Mutating a nanobody against a DUF6957 protein

The target is a DUF6957 domain-containing protein from Pseudomonadaceae: MPTLNEMTNLLFGDGEPMQGATFTLEEAIEQAKTYATHKPFRIVRDWIWADLDVGEKIALDLESRGTNPVMVYAHEVMYDSTSRFEPGNWVRTTPLIRFTPPGFFETRNTVYVLIGEGKRKTTSLDAIMSIH

The starting nanobody, numbered sequentially along its chain, is our first reference: QVQLVESGGGMVQPGGSLRLSCAASGFTFDDYYMSWVRRAPGKGPEWVSVIYDIADYPSYADSVEGRFTISRDNAKNTLYLQMNSLKPEDTALYYCARGDGGSTVLYYEYWGQGTQVTVSS

Predicted complex (target, then binder):
Amino acid sequence: MPTLNEMTNLLFGDGEPMQGATFTLEEAIEQAKTYATHKPFRIVRDWIWADLDVGEKIALDLESRGTNPVMVYAHEVMYDSTSRFEPGNWVRTTPLIRFTPPGFFETRNTVYVLIGEGKRKTTSLDAIMSIH
Amino acid sequence: QVQLVESGGGMVQPGGSLRLSCAASGFTFDDYYMSWVRRAPGKGPEWVSVIYDIADYPSYADSVEGRFTISRDNAKNTLYLQMNSLKPEDTALYYCARGDGGSTVLYYEYWGQGTQVTVSS
């Protein structure tokens, strides 16, 4: 179980600056439609690229599924092609399949367009899974 | 086609226990967040618990933490909720839900029909 400090550091603490796409919302939607022809997509900002500090067994399991030990937590979903998110809702992704510059974070079932500046952090699986 | 079928509900006295099951089919169970959500009479949906397949890592609403346990059996494509120390306020229709990202309960794509849990004297 993570401490309050671990969760606070993940959500609000310092991290390595990381640049996403410099699209306006309208540009991001158009770019996402071109990129994600067979998947839903979400445009997010104020995001955290979370490198997952996991043991070798979990890392190998993720690799065997074609994924990487990386998730994104975003404080703000700005647009959702499925119309299921309300403006301002947060999201935690499933693990990364592929990242394509300048900001296309692709998971098995969804493409997240990371816009603006975010942060990159290393976190435990316990900490990111405790966000609710 | 995606199907989620809940079972295991019933009537129980305060302090009692129930185990809910959710049979899943039509998708790769491992690739999604799976959640339990409940709806009490006259209330909107309330998130109860979520699990993702990496290390069977669960999370719980404050109101049920320490009393409920979510689990999954990937060989059987089944999600479980063990409910202990049940209280009258746990009375609700309990749904199993699937999502492609974790967030609030309103953003899950597929829901089952629900199974009724009634806690009364």

Every structure and effect on binding here is predicted by a model, not measured.

What does V50L/Y52L/S103Q do? In CDR2, V50 grazes target R92 and Y52 lies against target T94, P95 and M129. In CDR3, S103 touches target F85 and hydrogen-bonds to the target's W90 backbone.

Prediction: The mutant ranks worse. The model cannot place it reliably, so its contacts offer no explanation.

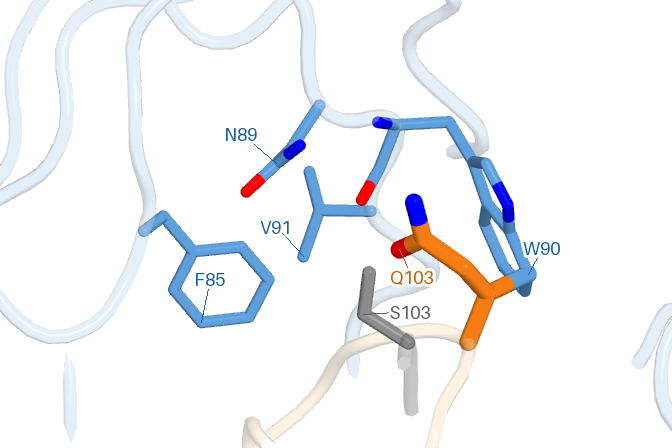
S103Q near target F85, N89 and W90, with the old side chain gray, the new one orange and target residues blue. Only one of the repeated predictions is pictured each time, with dashes for its possible hydrogen bonds; the discussion ignores those that don't recur across predictions.

How about A55G/G101P/V105I? A55 brushes target I58 and L125, G101 brushes target R92 and Y112, and V105 has no lasting contact.

Prediction: It comes out far behind, with no dependable pose. Glycine and proline alter backbone freedom, so the loops may change shape.

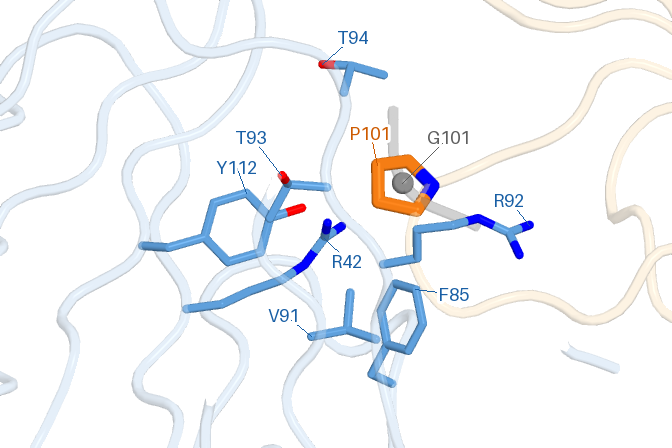
G101P near target F85, R92 and Y112.

What follows from D31T/Y32M/Y57G? D31 forms a salt bridge with target R108, Y32 hydrogen-bonds to target N109, and Y57 hydrogen-bonds to target D126 while touching M129.

Prediction: By the model, binding is far less likely. The pose is uncertain, but removing three polar contacts together is a plausible cause.

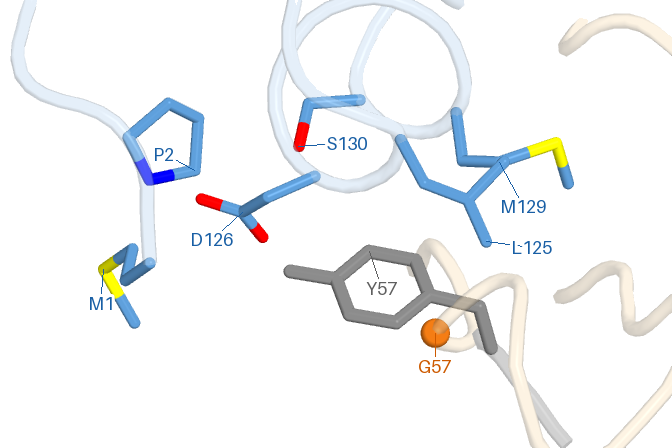
Y57G, laid onto the reference pose, near target D126 and M129.

Where does G102V/V105P/Y107G land? G102 pairs backbone to backbone with target R92, and V105 has no steady partner. Y107 covers target R84, F85, E86 and N89, hydrogen-bonding to the last.

Prediction: It ranks better and becomes the reference. V102 keeps the backbone pairing, P105 stays free and G107 hardly reaches the target. Binder D100 gains contacts with target T94 and N109, and binder S103 settles against target W90. CDR3 may fit better overall, though no single mutation can be credited.

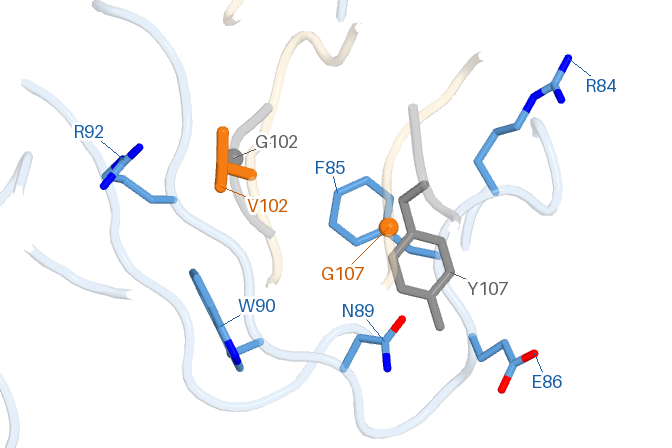
Y107G and G102V near target R84, F85, N89 and R92.

Does E109D, which removes one methylene group, matter? E109 rests against target R84 and hydrogen-bonds to it through its own backbone.

Prediction: The mutant comes out far ahead and is the new reference. D109 keeps the hydrogen bond but not the packing, and binder D100 loses its bond to target T94. These contacts do not explain the gain.

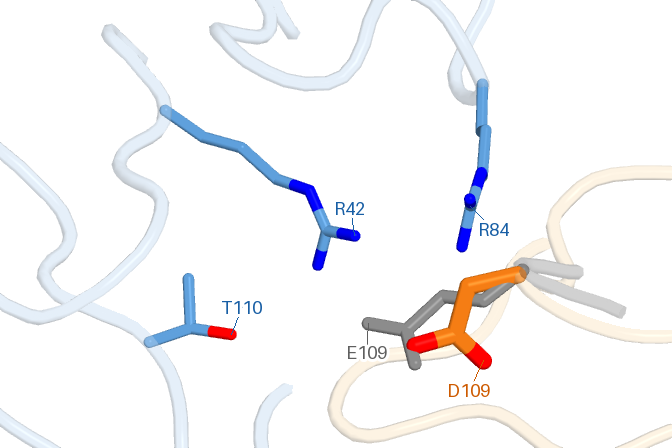
E109D near target R42, R84 and T110.

What about V102G/S103R/T104D? V102 pairs with and leans on target R92, S103 touches target F85 and hydrogen-bonds to W90, and T104 meets target W90 and H132.

Prediction: It ranks far worse. G102 keeps the pairing and D104 bonds to target W90, but R103 leaves W90 for the target's R84 backbone. Losing serine's anchor or valine's packing may be responsible.

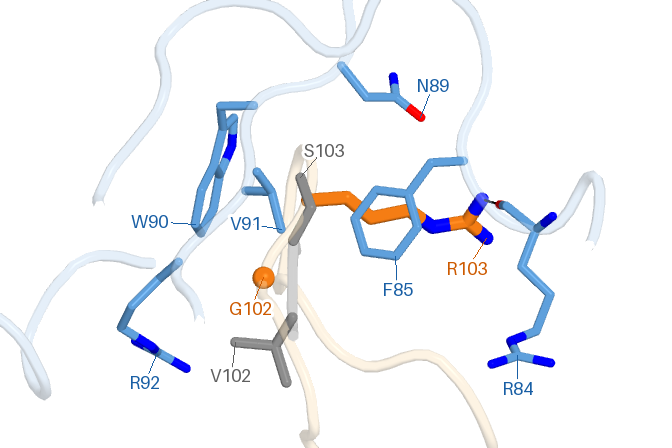
S103R and V102G near target R84, W90 and R92.

And S103M alone, replacing the serine that hydrogen-bonds to target W90?

Prediction: This is predicted to weaken binding greatly. Methionine touches target F85, N89 and W90 but makes neither of serine's hydrogen bonds, suggesting that hydrophobic contact cannot replace a small, well-placed hydroxyl here.

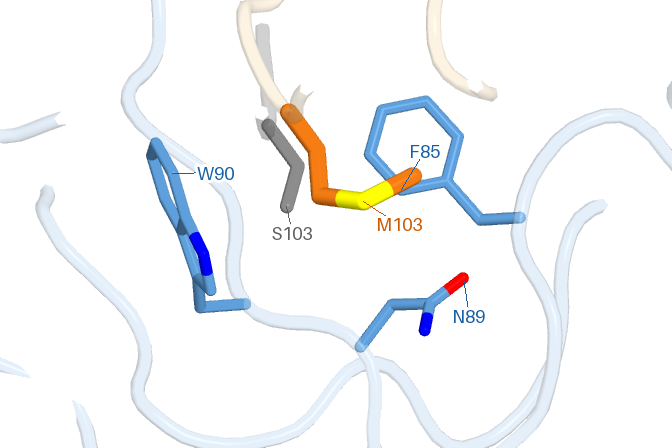
S103M near target F85, N89 and W90.

How does G101L/V102G/Y108F fare? The backbones of G101 and V102 bond to target Y112 and R92 respectively, while Y108 skims target R84.

Prediction: It falls far behind, and no reliable pose emerges. Leucine may be too bulky at 101, though the other mutations could contribute.

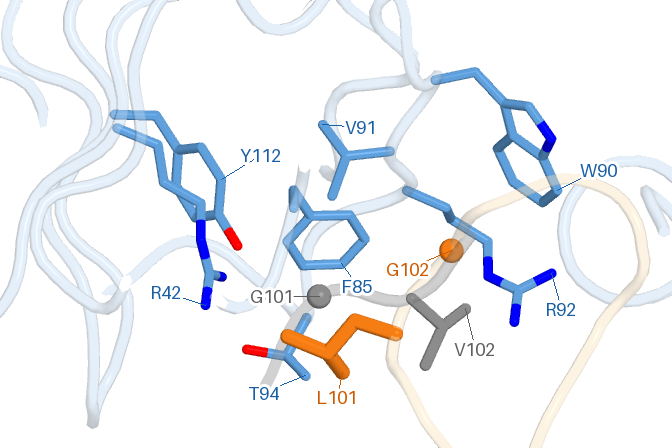
G101L and V102G near target F85, R92 and Y112.

What if P105V/G107Y/D109E restores three starting residues? P105 has no steady partner, G107 grazes target F85, and the D109 backbone bonds to target R84.

Prediction: The mutant ranks far worse. Y107 and E109 both meet target R84, the latter through a salt bridge, but the pose shifts and binder Y33 loses its bonds to target R92 and T93. That loss probably outweighs the local gain.

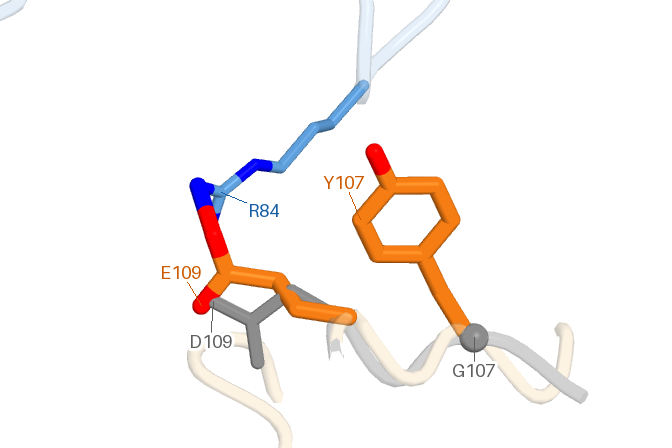
D109E and G107Y near target R84, with the old binder laid onto the new pose.

What would you expect of G99S/G101A/L106D? G99 has no lasting contact, the G101 backbone bonds to target Y112, and L106 just reaches target R84.

Prediction: The model finds it more likely to bind, and it becomes the reference. A101 sits against target F85, while S99 and D106 make only glancing contact. Target R84 gains a salt bridge from binder D100 and a backbone hydrogen bond from binder G107. Together these may outweigh the contacts that binder S103 and T104 give up, especially as S103 still holds the target's W90 backbone.

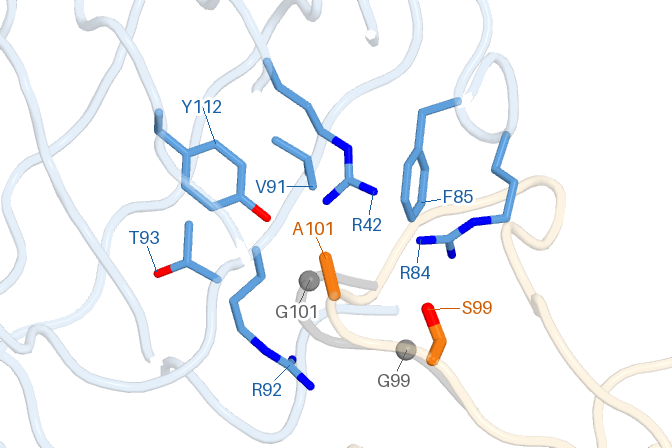
G101A and G99S near target R84, F85 and Y112.

What happens with I54A? In CDR2, I54 lies against the target's helical residues L62 and L125.

Prediction: It ranks worse. Alanine holds no steady contact, and binder D53 ends up near the like-charged target D61. Isoleucine's hydrophobic reach probably helps seat this loop.

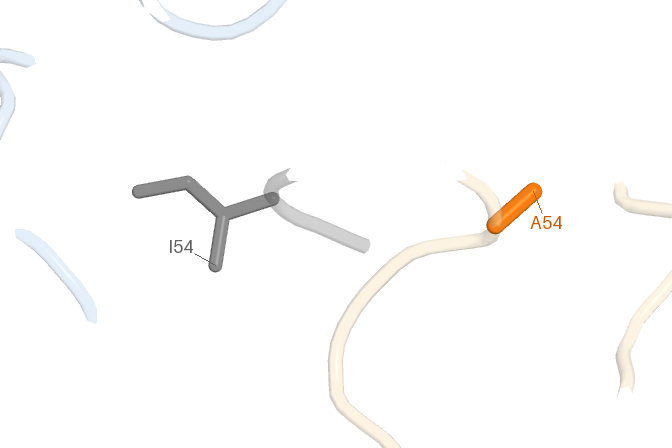
I54A, with the old binder laid onto the new pose and no target residue close enough to draw.

Which way does Y57D/P105L/G107P go? Y57 spans target L125, D126 and M129, P105 brushes target N89, and the G107 backbone bonds to target R84.

Prediction: It comes out behind. P107 keeps that bond and L105 makes little contact. D57 still touches target L125 and M129 but puts a negative charge beside target D126, a likely source of repulsion.

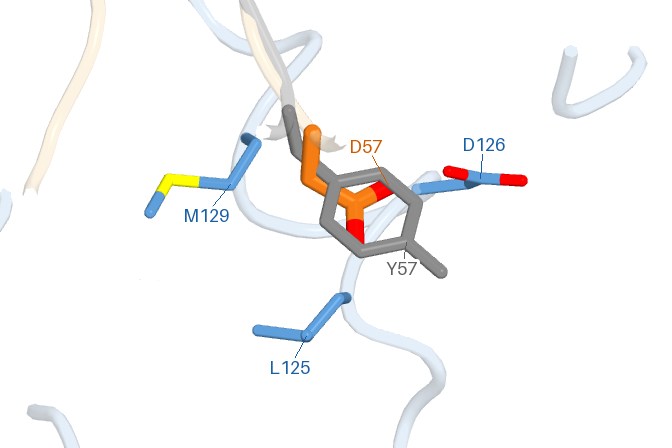
Y57D near target L125, D126 and M129.

What of A101L/G107Y/D109Q? A101 touches target F85, while G107 bonds to target R84 and D109 rests against it.

Prediction: By the model, it is far less likely to bind. L101 reaches target R42, F85 and V91, and Q109 stays on target R84, but Y107 loses the backbone bond. Added bulk or the lost charge may be to blame.

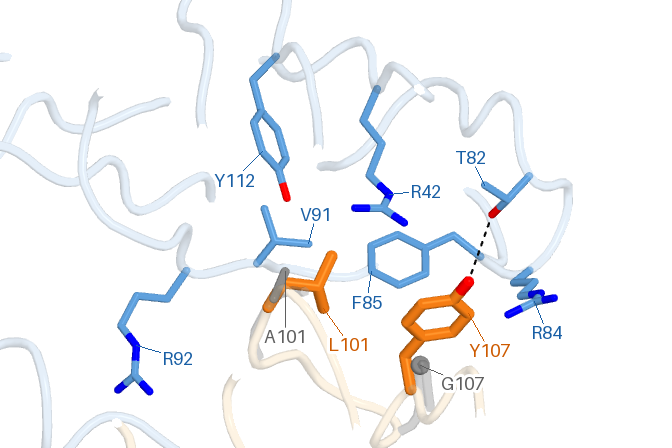
A101L and G107Y near target R42, R84, F85 and V91.

How does D31F compare, given that D31 in CDR1 forms a salt bridge with target R108?

Prediction: The mutation is predicted to weaken binding. F31 still lies against target R108 and adds a backbone bond to target N109, but these apparently do not repay the lost charge pair.

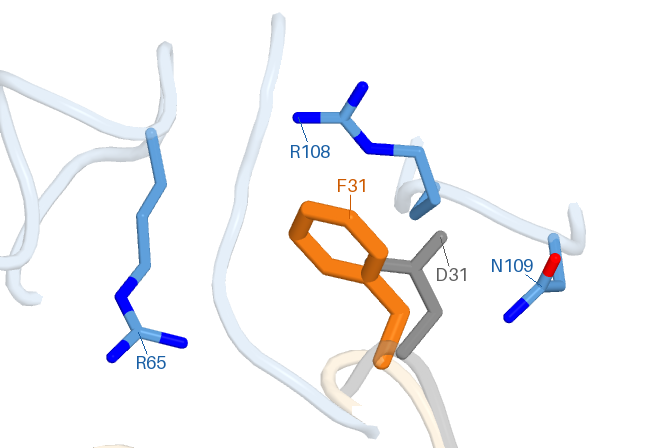
D31F near target R65, R108 and N109.

And A101G/T104K/G107L? A101 meets target F85, T104 meets target W90, and G107 bonds to target R84.

Prediction: This mutant ranks worse. L107 keeps its bond and adds contact with target F85 and N89, but G101 and K104 only skim the surface. Looser packing at those two positions may be the cost.

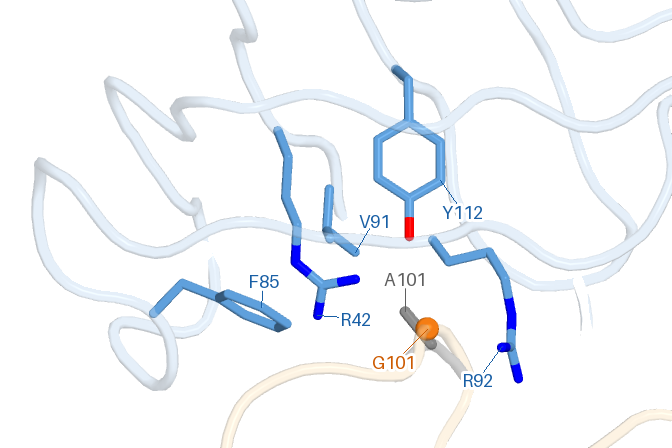
A101G near target F85, V91 and Y112.

What does Y32L/S59A/S103Y bring? All three old residues make hydrogen bonds: Y32 to target N109, S59 to the target's M129 backbone, and S103 to its W90 backbone.

Prediction: It trails far behind the reference. All three bonds disappear, and binder A101 leaves target F85. A new bond from Y103 to target R84 seems too little compensation.

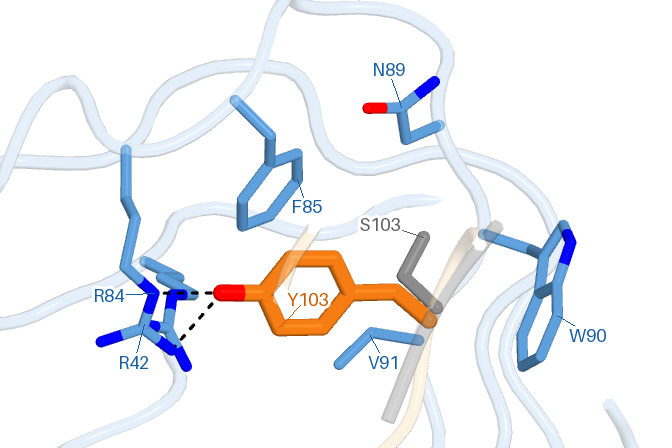
S103Y near target R84, F85 and W90.

Where would you put Y32L/Y33S/S103N? Y32 bonds to target N109 and S103 to target W90, while Y33 lies along target R92, T93 and T94, bonding to the first two.

Prediction: It ranks far worse. With no trustworthy pose, we can only suspect that losing these anchors is the cause.

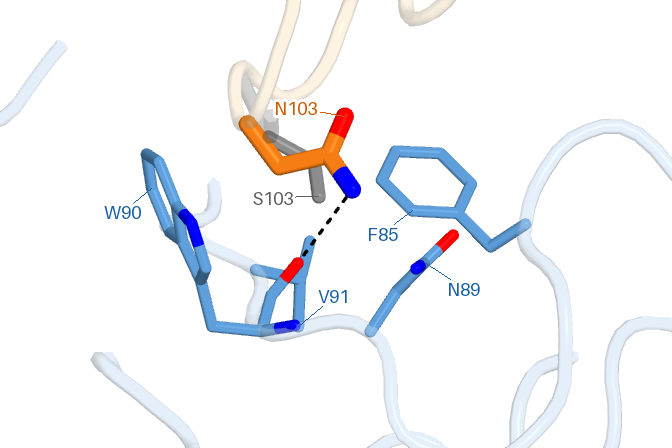
S103N near target F85, N89 and W90.

What comes of Y33L/D100Q/Y108E? Y33 holds target R92 through T94, D100 forms salt bridges with target R42 and R84 and bonds to T110, and Y108 grazes target R84.

Prediction: Binding is predicted to weaken greatly. L33 touches only target T94, Q100 hydrogen-bonds to target R42 and T110 without salt bridges, and the E108 backbone bonds to target R84. Binder D53 also loses its salt bridge to target R65. The missing charge pairs and tyrosine bonds probably share the blame.

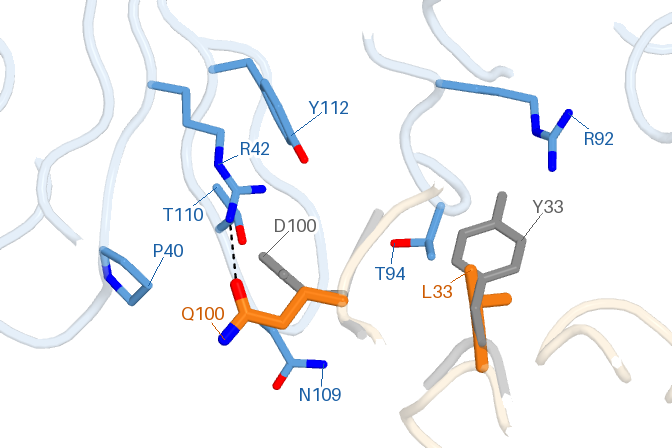
D100Q and Y33L near target R42, R92, T94 and T110.

The best design overall carries G99S/G101A/G102V/V105P/L106D/Y107G/E109D, all in CDR3, and ranks far better than the start, with a confidently predicted interface: QVQLVESGGGMVQPGGSLRLSCAASGFTFDDYYMSWVRRAPGKGPEWVSVIYDIADYPSYADSVEGRFTISRDNAKNTLYLQMNSLKPEDTALYYCARSDAVSTPDGYDYWGQGTQVTVSS

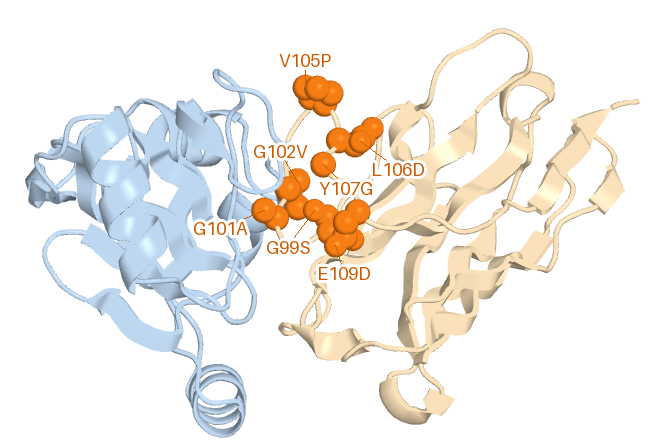
The final complex, with the target pale blue, the binder pale orange and side chains that differ from the start as orange spheres.

What, then, does this target want? The predictions favor acidic side chains facing its arginines: binder D31 at target R108, D53 at target R65, and D100 at target R42 and R84. At binder 109 they strongly prefer aspartate to glutamate, for reasons the contacts leave open. They also favor keeping hydrophobic I54 against the target's helices, along with binder tyrosines 32, 33, 52 and 57, although those tyrosines are tested only in combination.

In CDR3, the predictions favor compact residues along the target's stretch from R84 to R92: alanine at 101, valine at 102, serine at 103, threonine at 104 and glycine at 107. Of these, only the serine is supported by a single mutation. They disfavor bulk at binder 101, 103 and 107, an acid beside target D126, and new contacts bought at the price of the salt bridge to target R108 or the hydrogen bond to the target's W90 backbone.